# Mutations in an antibody Fv against a Burkholderia LysR family transcriptional regulator

The target is a LysR family transcriptional regulator from Burkholderia: MNLLEAMRVFVAVVEHGGLSGAASELKLDEAQVSDRIDCLERYLGCRLLQCRVHDVACTDAGVAFHVCCRRTLSAVEQAIDSAGAQAPDAHDTAHCTDFPPPGAARASSQRLSP

The starting Fv, with its heavy chain (HC) and light chain (LC) each numbered sequentially: VH: QVQLQESGPGLVKPSETLSLTCTVSGFSHSSKNVHWVRQAPGKGLEWLGVIYSGGIIYYNTPFTSRLTISVDTSKNQFSLKLSSVTAADTAVYYCARGSFESLDHWGQGTLVTVSS VL: EIVLTQSPDFQSVTPKEKVTITCRASQSVSKRLHWYQQKPDQSPKLLIKHASELASGIPSRFSGSGSGTDFTLTINSLEAEDAATYYCQQTRGFPLTFGQGTKLEIK

Backbone model:
Amino acid sequence: MNLLEAMRVFVAVVEHGGLSGAASELKLDEAQVSDRIDCLERYLGCRLLQCRVHDVACTDAGVAFHVCCRRTLSAVEQAIDSAGAQAPDAHDTAHCTDFPPPGAARASSQRLSP
Amino acid sequence: QVQLQESGPGLVKPSETLSLTCTVSGFSHSSKNVHWVRQAPGKGLEWLGVIYSGGIIYYNTPFTSRLTISVDTSKNQFSLKLSSVTAADTAVYYCARGSFESLDHWGQGTLVTVSS
Amino acid sequence: EIVLTQSPDFQSVTPKEKVTITCRASQSVSKRLHWYQQKPDQSPKLLIKHASELASGIPSRFSGSGSGTDFTLTINSLEAEDAATYYCQQTRGFPLTFGQGTKLEIK
Repeated sequence: MNLLEAMRVFVAVVEHGGLSGAASELKLDEAQVSDRIDCLERYLGCRLLQCRVHDVACTDAGVAFHVCCRRTLSAVEQAIDSAGAQAPDAHDTAHCTDFPPPGAARASSQRLSP
Repeated sequence: QVQLQESGPGLVKPSETLSLTCTVSGFSHSSKNVHWVRQAPGKGLEWLGVIYSGGIIYYNTPFTSRLTISVDTSKNQFSLKLSSVTAADTAVYYCARGSFESLDHWGQGTLVTVSS
Repeated sequence: EIVLTQSPDFQSVTPKEKVTITCRASQSVSKRLHWYQQKPDQSPKLLIKHASELASGIPSRFSGSGSGTDFTLTINSLEAEDAATYYCQQTRGFPLTFGQGTKLEIK
């Protein structure tokens, strides 16, 4: 699972208020969008969305995770821009600390950010 | 075609609460977010906040204690309340929608004057 | 908070000339910078999204460029109808912010 991609998909779903809007924006089909959300929720060990049919509703964890996603994605994009200008190591980017990965052995070698 | 329309009283007394409604009409299944932006007479645009589906809300920092944004999704009706207003809150208030944050649909705006 | 500074604040221009407006961000916004046009007594209208993508229905004389901190809006052959105030907006981080605006007038 590409965690950064899954986070981008989650943000798009929340901000569009549905799978179809996010799918159109990201140039994916709705099944791909749904699968990325499923994978993300399994990785985190919690549900982020209560409902995906007709209306999207976030759980409390989903609300908090959206805040973290916006910060993390912004920091990653800034690090990529800085690397093009001989910037410091990407490890100086902001990290999401509110959502420790579930099953550390399962995800520790594939995590993009601690 | 999506349309946004702001409505509310044009005159509000100092220290009272400014209350506005944005009604979204037209056929659309895309974005369900609404941003609020204001513009004081002769001044620039100031972003106030956004509400996303599921009730996620971000406010501009100076407004976090005074501003409440909400939605009634059954009516496609978005609300803004700004408490303890002063003359500095006199502005044209806009609601707007966007996809991936560019605001491609704007209401016509409503002038709110804060005066005794 | 990310501050956007536009230059110039005001410019009086002759029709058919090339006009350049700049927007400088206090920190990198990557390509998450958008341009709006606002005519007197009208709502803002999206011109350019993501630094360089023309919005639907916008004439090709408008173009945008830049990434990171320095961005440019260009009008390659100014028409009388382009007299307006132009704003940049960043959406990299909350709070979302606008530049102070650049007013263009026709000589």

All structures and outcomes here are computed predictions, and none has been measured.

## HC S53L/Y58F

The first candidate changes two CDR-H2 residues. HC Ser53 hydrogen-bonds to the backbone of target Val56, while HC Tyr58 hydrogen-bonds to target His66 and lies against His66 and Val67.

Against the target, the S53L/Y58F form is predicted to perform worse than the starting design, which remains the running best. Its pose is too uncertain to read. Both mutations remove a hydrogen-bonding hydroxyl, so either could be responsible.

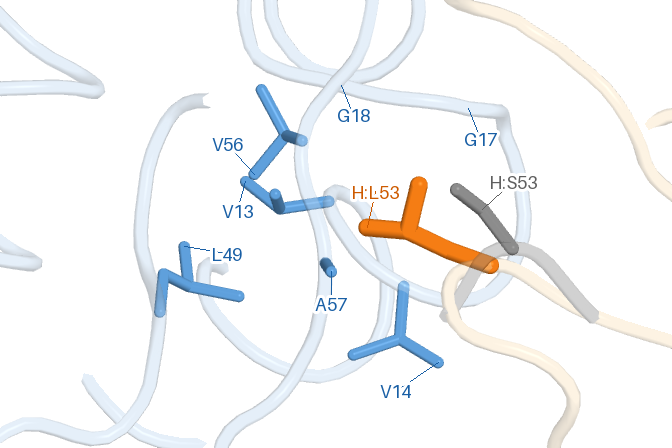
HC S53L near target Val14, Gly17 and Val56, with the old side chain gray, the new one orange and the target's residues blue. Only one of the repeated predictions is pictured each time, with dashes for its possible hydrogen bonds; a bond that most other predictions lack is treated as absent in the text.

## HC I56N

HC Ile56, in CDR-H2, rests on target Val14, Cys58, Val63 and His66.

I56N vs. the running best in predicted binding: advantage to the running best. No reliable pose emerges, but a polar amide probably suits this largely hydrophobic patch poorly.

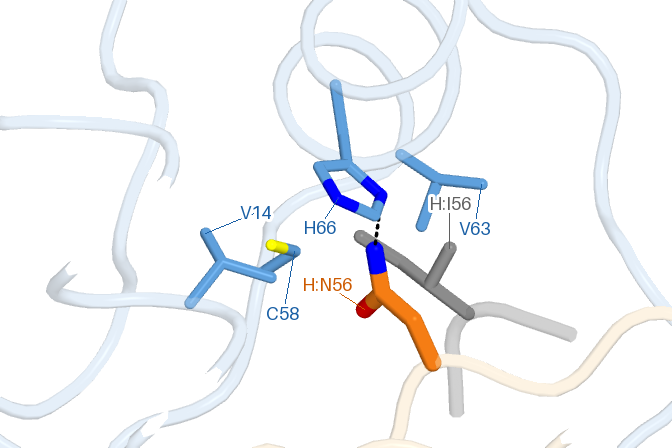
HC I56N beside target Val14, Cys58, Val63 and His66.

## HC I56V

This mutation shortens the same isoleucine, on the same patch, by one carbon.

After I56V, the predicted affinity is higher, and the candidate becomes the running best. The pose shifts, leaving HC Val56 against target Val63 and His66. A smaller side chain that is still hydrophobic may let the loop settle more comfortably.

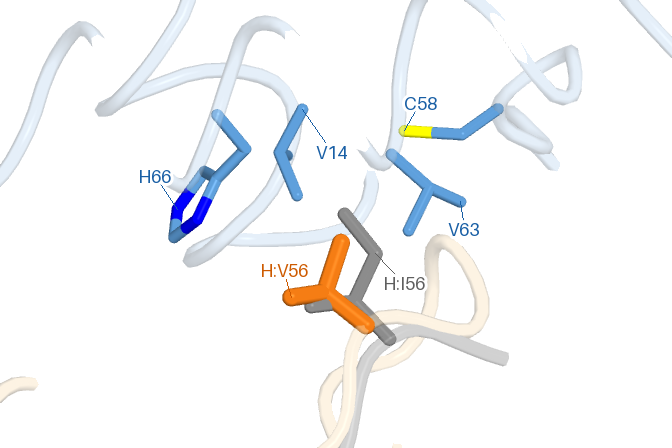
HC I56V among target Val14, Cys58, Val63 and His66.

## HC E101R

HC Glu101, in CDR-H3, has no consistent contact with the target, and arginine reverses its charge.

The E101R form is predicted to perform far worse than the running best. The complex cannot be placed with confidence, so contacts do not explain the drop.

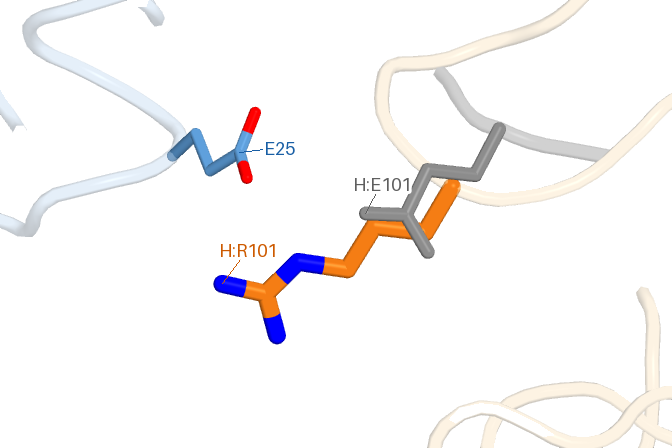
HC E101R with target Glu25.

## HC G54A

HC Gly54, in CDR-H2, shares a backbone hydrogen bond with target Cys58. Alanine adds a methyl group.

In modelled binding, G54A has the advantage over the running best and is carried forward. The pose adjusts, and HC Ala54 keeps the bond while touching target Val14 and Val56. The methyl likely fills a small hydrophobic gap.

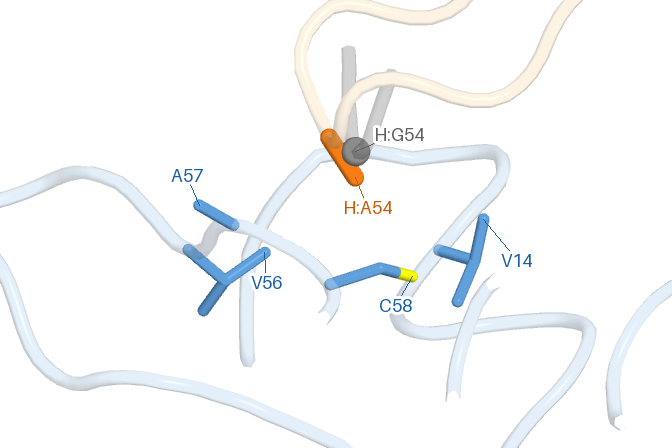
HC G54A next to target Val14, Val56, Ala57 and Cys58.

## HC F100W

HC Phe100, in CDR-H3, lies against target His16 and Glu25. Tryptophan enlarges the ring system.

After F100W, the expected affinity is about the same, so phenylalanine stays. In a shifted pose, HC Trp100 also reaches target Ala12 and Glu15, but the HC Ser99 backbone loses its hydrogen bond to target His16. The gain and loss may cancel.

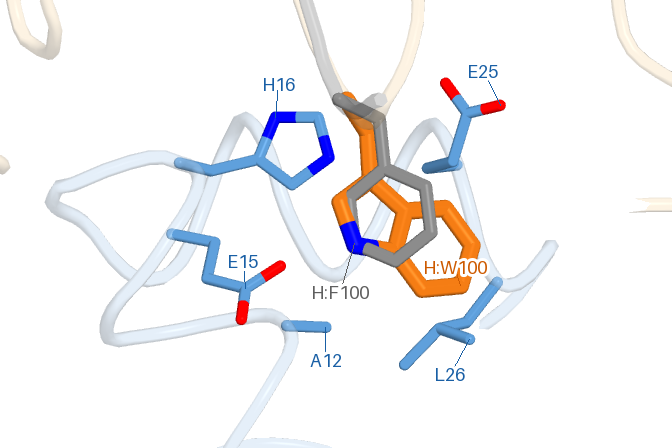
HC F100W with target Ala12, Glu15, His16 and Glu25.

## HC K32Y/S99W

HC Lys32, in CDR-H1, touches target His16 and Gly17, and the backbone of HC Ser99, in CDR-H3, hydrogen-bonds to that histidine. Both become aromatic.

The K32Y/S99W form is predicted to perform worse than the running best. HC Trp99 leans on target His16, while HC Tyr32 only grazes target Glu15. The Fv moves, gaining some contacts elsewhere but parting HC Ala54 from target Val56. The added bulk may fit poorly, though neither mutation can be singled out.

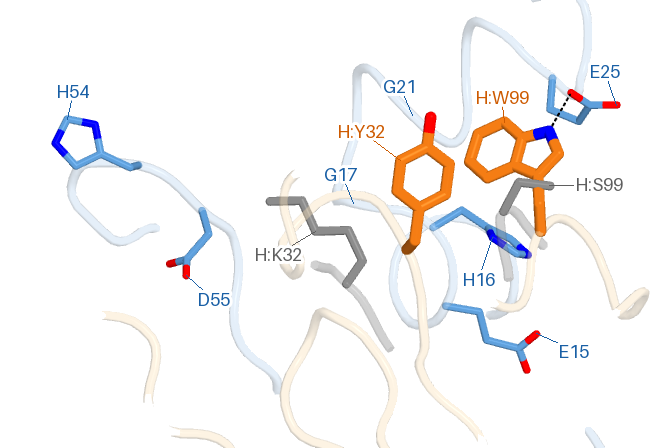
HC K32Y/S99W around target Glu15, His16 and Gly17.

## HC S53K

HC Ser53 now only brushes target Gly17 and Val56. Lysine brings length and a positive charge.

S53K vs. the running best in computed binding: roughly a tie, and serine stays. HC Lys53 hardly reaches target Val56, and the LC Thr91 backbone loses its hydrogen bond to target Arg70. Neither side chain seems to contribute much in this pose.

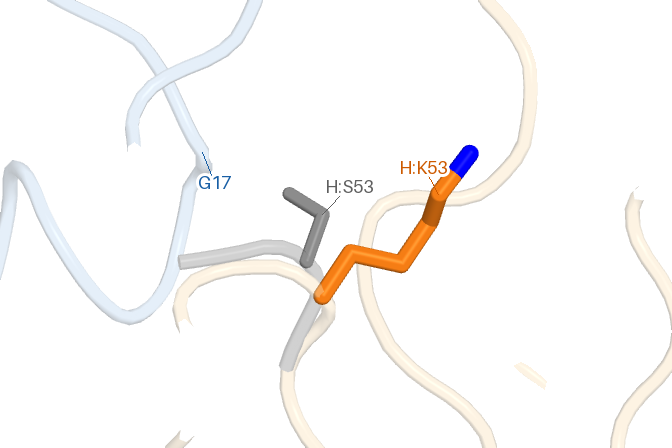
HC S53K near target Gly17.

## LC R92L

LC Arg92, in CDR-L3, forms salt bridges with target Glu77 and Asp81, lies against Glu77 and hydrogen-bonds to the backbone of target Ser74.

After R92L, the predicted affinity is far higher, making this the running best. LC Leu92 lies along target Ser74, Glu77 and Gln78, its backbone bonded to Ser74. The pose shifts: HC Asn33 and Ser53 gain hydrogen bonds to the target backbone at Glu15 and Val14, respectively, while a few other contacts lapse. Exposed salt bridges often yield little net energy, and leucine's fit against the helix may be worth more.

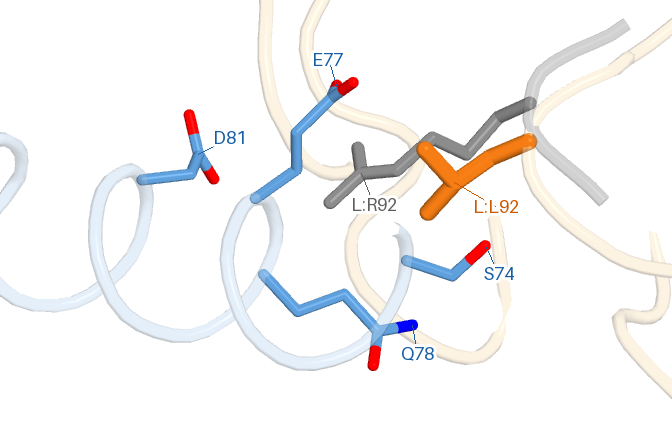
LC R92L beside target Ser74, Glu77, Gln78 and Asp81.

## HC A54I

HC Ala54 now touches target Val14 and Ala57 and shares backbone hydrogen bonds with target Val14 and Cys58. Isoleucine is larger and branched.

The A54I form is expected to perform worse than the running best. HC Ile54 still touches target Val14, but both backbone bonds disappear as the pose changes. The space seems to admit a methyl and little more.

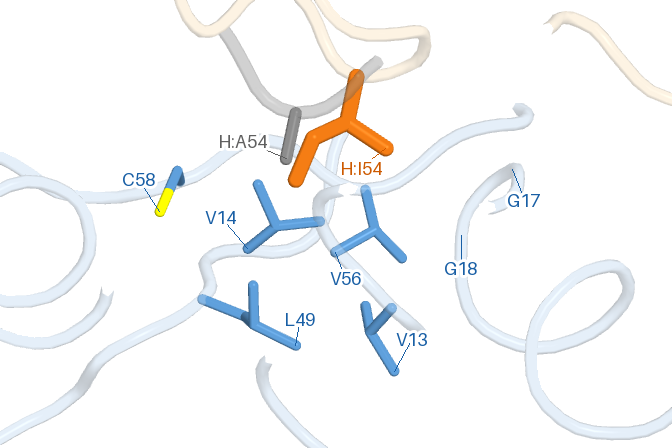
HC A54I among target Val14, Gly17, Val56 and Cys58.

## HC V56F

HC Val56 currently contacts target Val14, Cys58, Val63 and His66. This candidate puts an aromatic ring there.

V56F vs. the running best in predicted binding: a large advantage to the running best. HC Phe56 loses target His66, and in the altered pose HC Ser53 and Ala54 lose hydrogen bonds to the target backbone. The ring probably pushes CDR-H2 out of place.

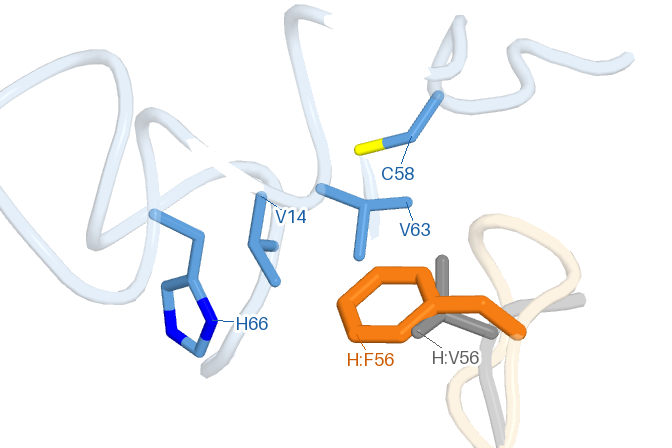
HC V56F with target Val14, Cys58, Val63 and His66, the old binder overlaid on the new pose.

## HC Y58D

HC Tyr58 still hydrogen-bonds to target His66 and covers His66 and Val67. Aspartate is short and negatively charged.

After Y58D, the computed affinity is far lower. HC Asp58 scarcely meets either residue, and HC Tyr52 and Ser53 lose contacts with target Val14. The tyrosine's reach and broad ring likely help support the whole loop.

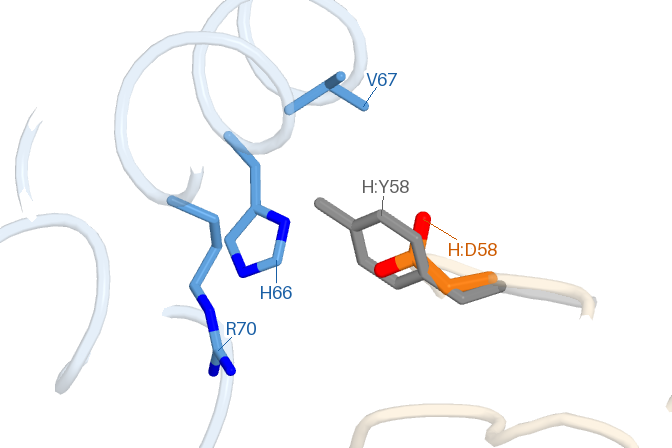
HC Y58D near target His66, Val67 and Arg70.

## HC E101R/LC G93N

HC Glu101 now skims target His16, while LC Gly93, in CDR-L3, makes no lasting target contact.

The E101R/G93N form is predicted to perform better than the running best, and both mutations are kept. HC Arg101 forms a salt bridge with target Glu15 and rests against target Arg70 despite their like charges. LC Asn93 hydrogen-bonds to target Ser74, and LC Thr91 regains its bond to target Arg70, though HC Tyr52 and Ser53 lose contacts. E101R alone fared far worse in an earlier background, so its effect may depend on LC Asn93 or on the intervening mutations. Neither change can take the credit alone.

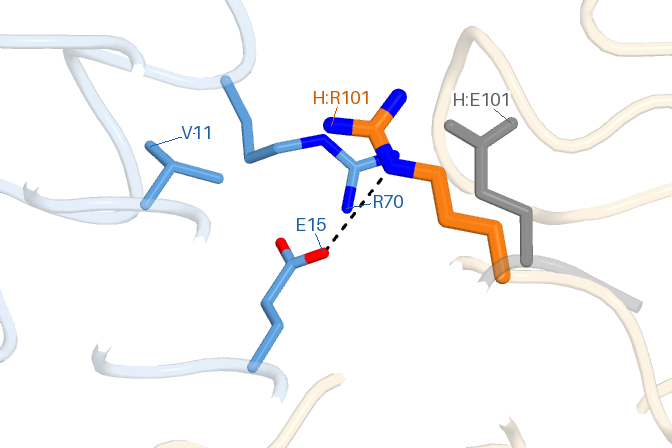
HC E101R with target Val11, Glu15 and Arg70.

## LC L92N

LC Leu92 lies on target Ser74, Glu77 and Gln78, and its backbone hydrogen-bonds to target Arg70 and Ser74. Asparagine is similar in size but polar.

L92N vs. the running best in modelled binding: advantage to the running best. LC Asn92 makes only a hydrogen bond to target Ser74, while LC Gln27 and Ser67 lose theirs to target Gln78 and Asp81. With leucine ahead of both arginine and asparagine, nonpolar packing appears to matter most here.

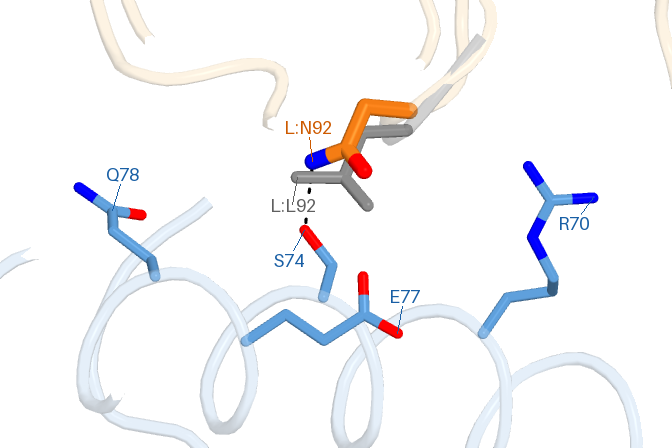
LC L92N beside target Arg70, Ser74, Glu77 and Gln78.

## LC R32D

LC Arg32, in CDR-L1, rests against target Glu77 and forms a salt bridge with it. Aspartate reverses the charge.

After R32D, the predicted affinity is lower, so arginine stays. LC Asp32 finds no stable partner, the pose shifts, and LC Ser67 loses its bond to target Asp81. A short acid is probably a poor match for this acidic stretch of helix.

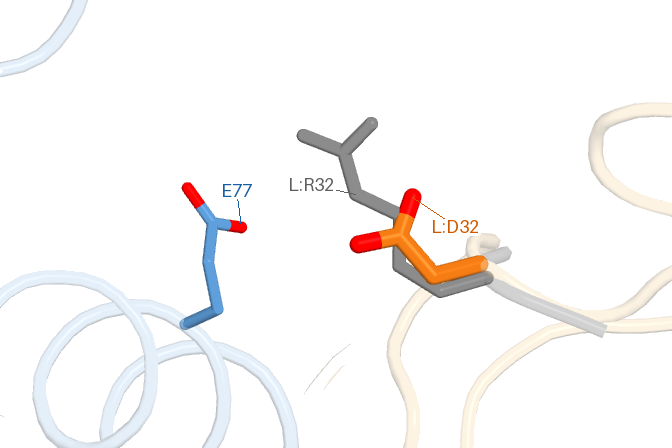
LC R32D with target Glu77.

## HC G54A/I56V/E101R with LC R92L/G93N

The overall best design carries these five mutations and is predicted to bind far better than the start, with a confidently modelled interface.

Its sequence: VH: QVQLQESGPGLVKPSETLSLTCTVSGFSHSSKNVHWVRQAPGKGLEWLGVIYSAGVIYYNTPFTSRLTISVDTSKNQFSLKLSSVTAADTAVYYCARGSFRSLDHWGQGTLVTVSS VL: EIVLTQSPDFQSVTPKEKVTITCRASQSVSKRLHWYQQKPDQSPKLLIKHASELASGIPSRFSGSGSGTDFTLTINSLEAEDAATYYCQQTLNFPLTFGQGTKLEIK

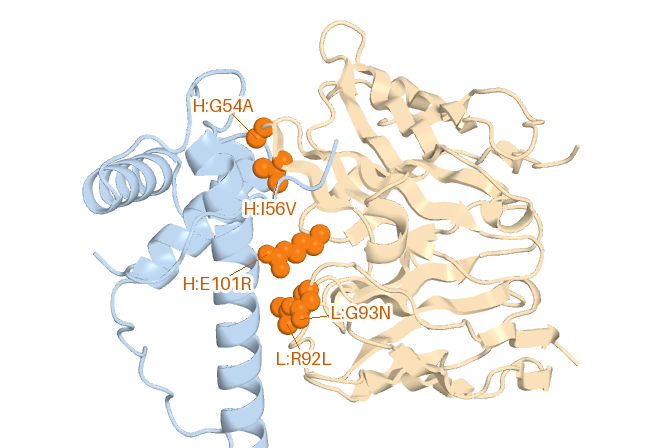
The whole final complex, with the target pale blue, the binder pale orange and side chains that differ from the start as orange spheres.

## What the predictions favor

On the target patch around Val14, Cys58, Val63 and His66, the predictions favor small hydrophobic side chains: alanine at HC 54, with its backbone bonded to the target, and valine at HC 56. Beside them, tyrosine at HC 58 covers target His66 and Val67. At HC 100, phenylalanine and tryptophan serve about equally against target His16 and Glu25, and HC 53 tolerates serine or lysine.

Along the target helix from Arg70 to Asp81, they favor nonpolar leucine at LC 92 and positively charged arginine at LC 32, facing target Glu77. HC Arg101 and LC Asn93 are supported only as a pair.

They disfavor extra bulk at HC 54 or 56, asparagine at HC 56 or LC 92, aspartate at HC 58 or LC 32, and the combined aromatic mutations at HC 32 and 99.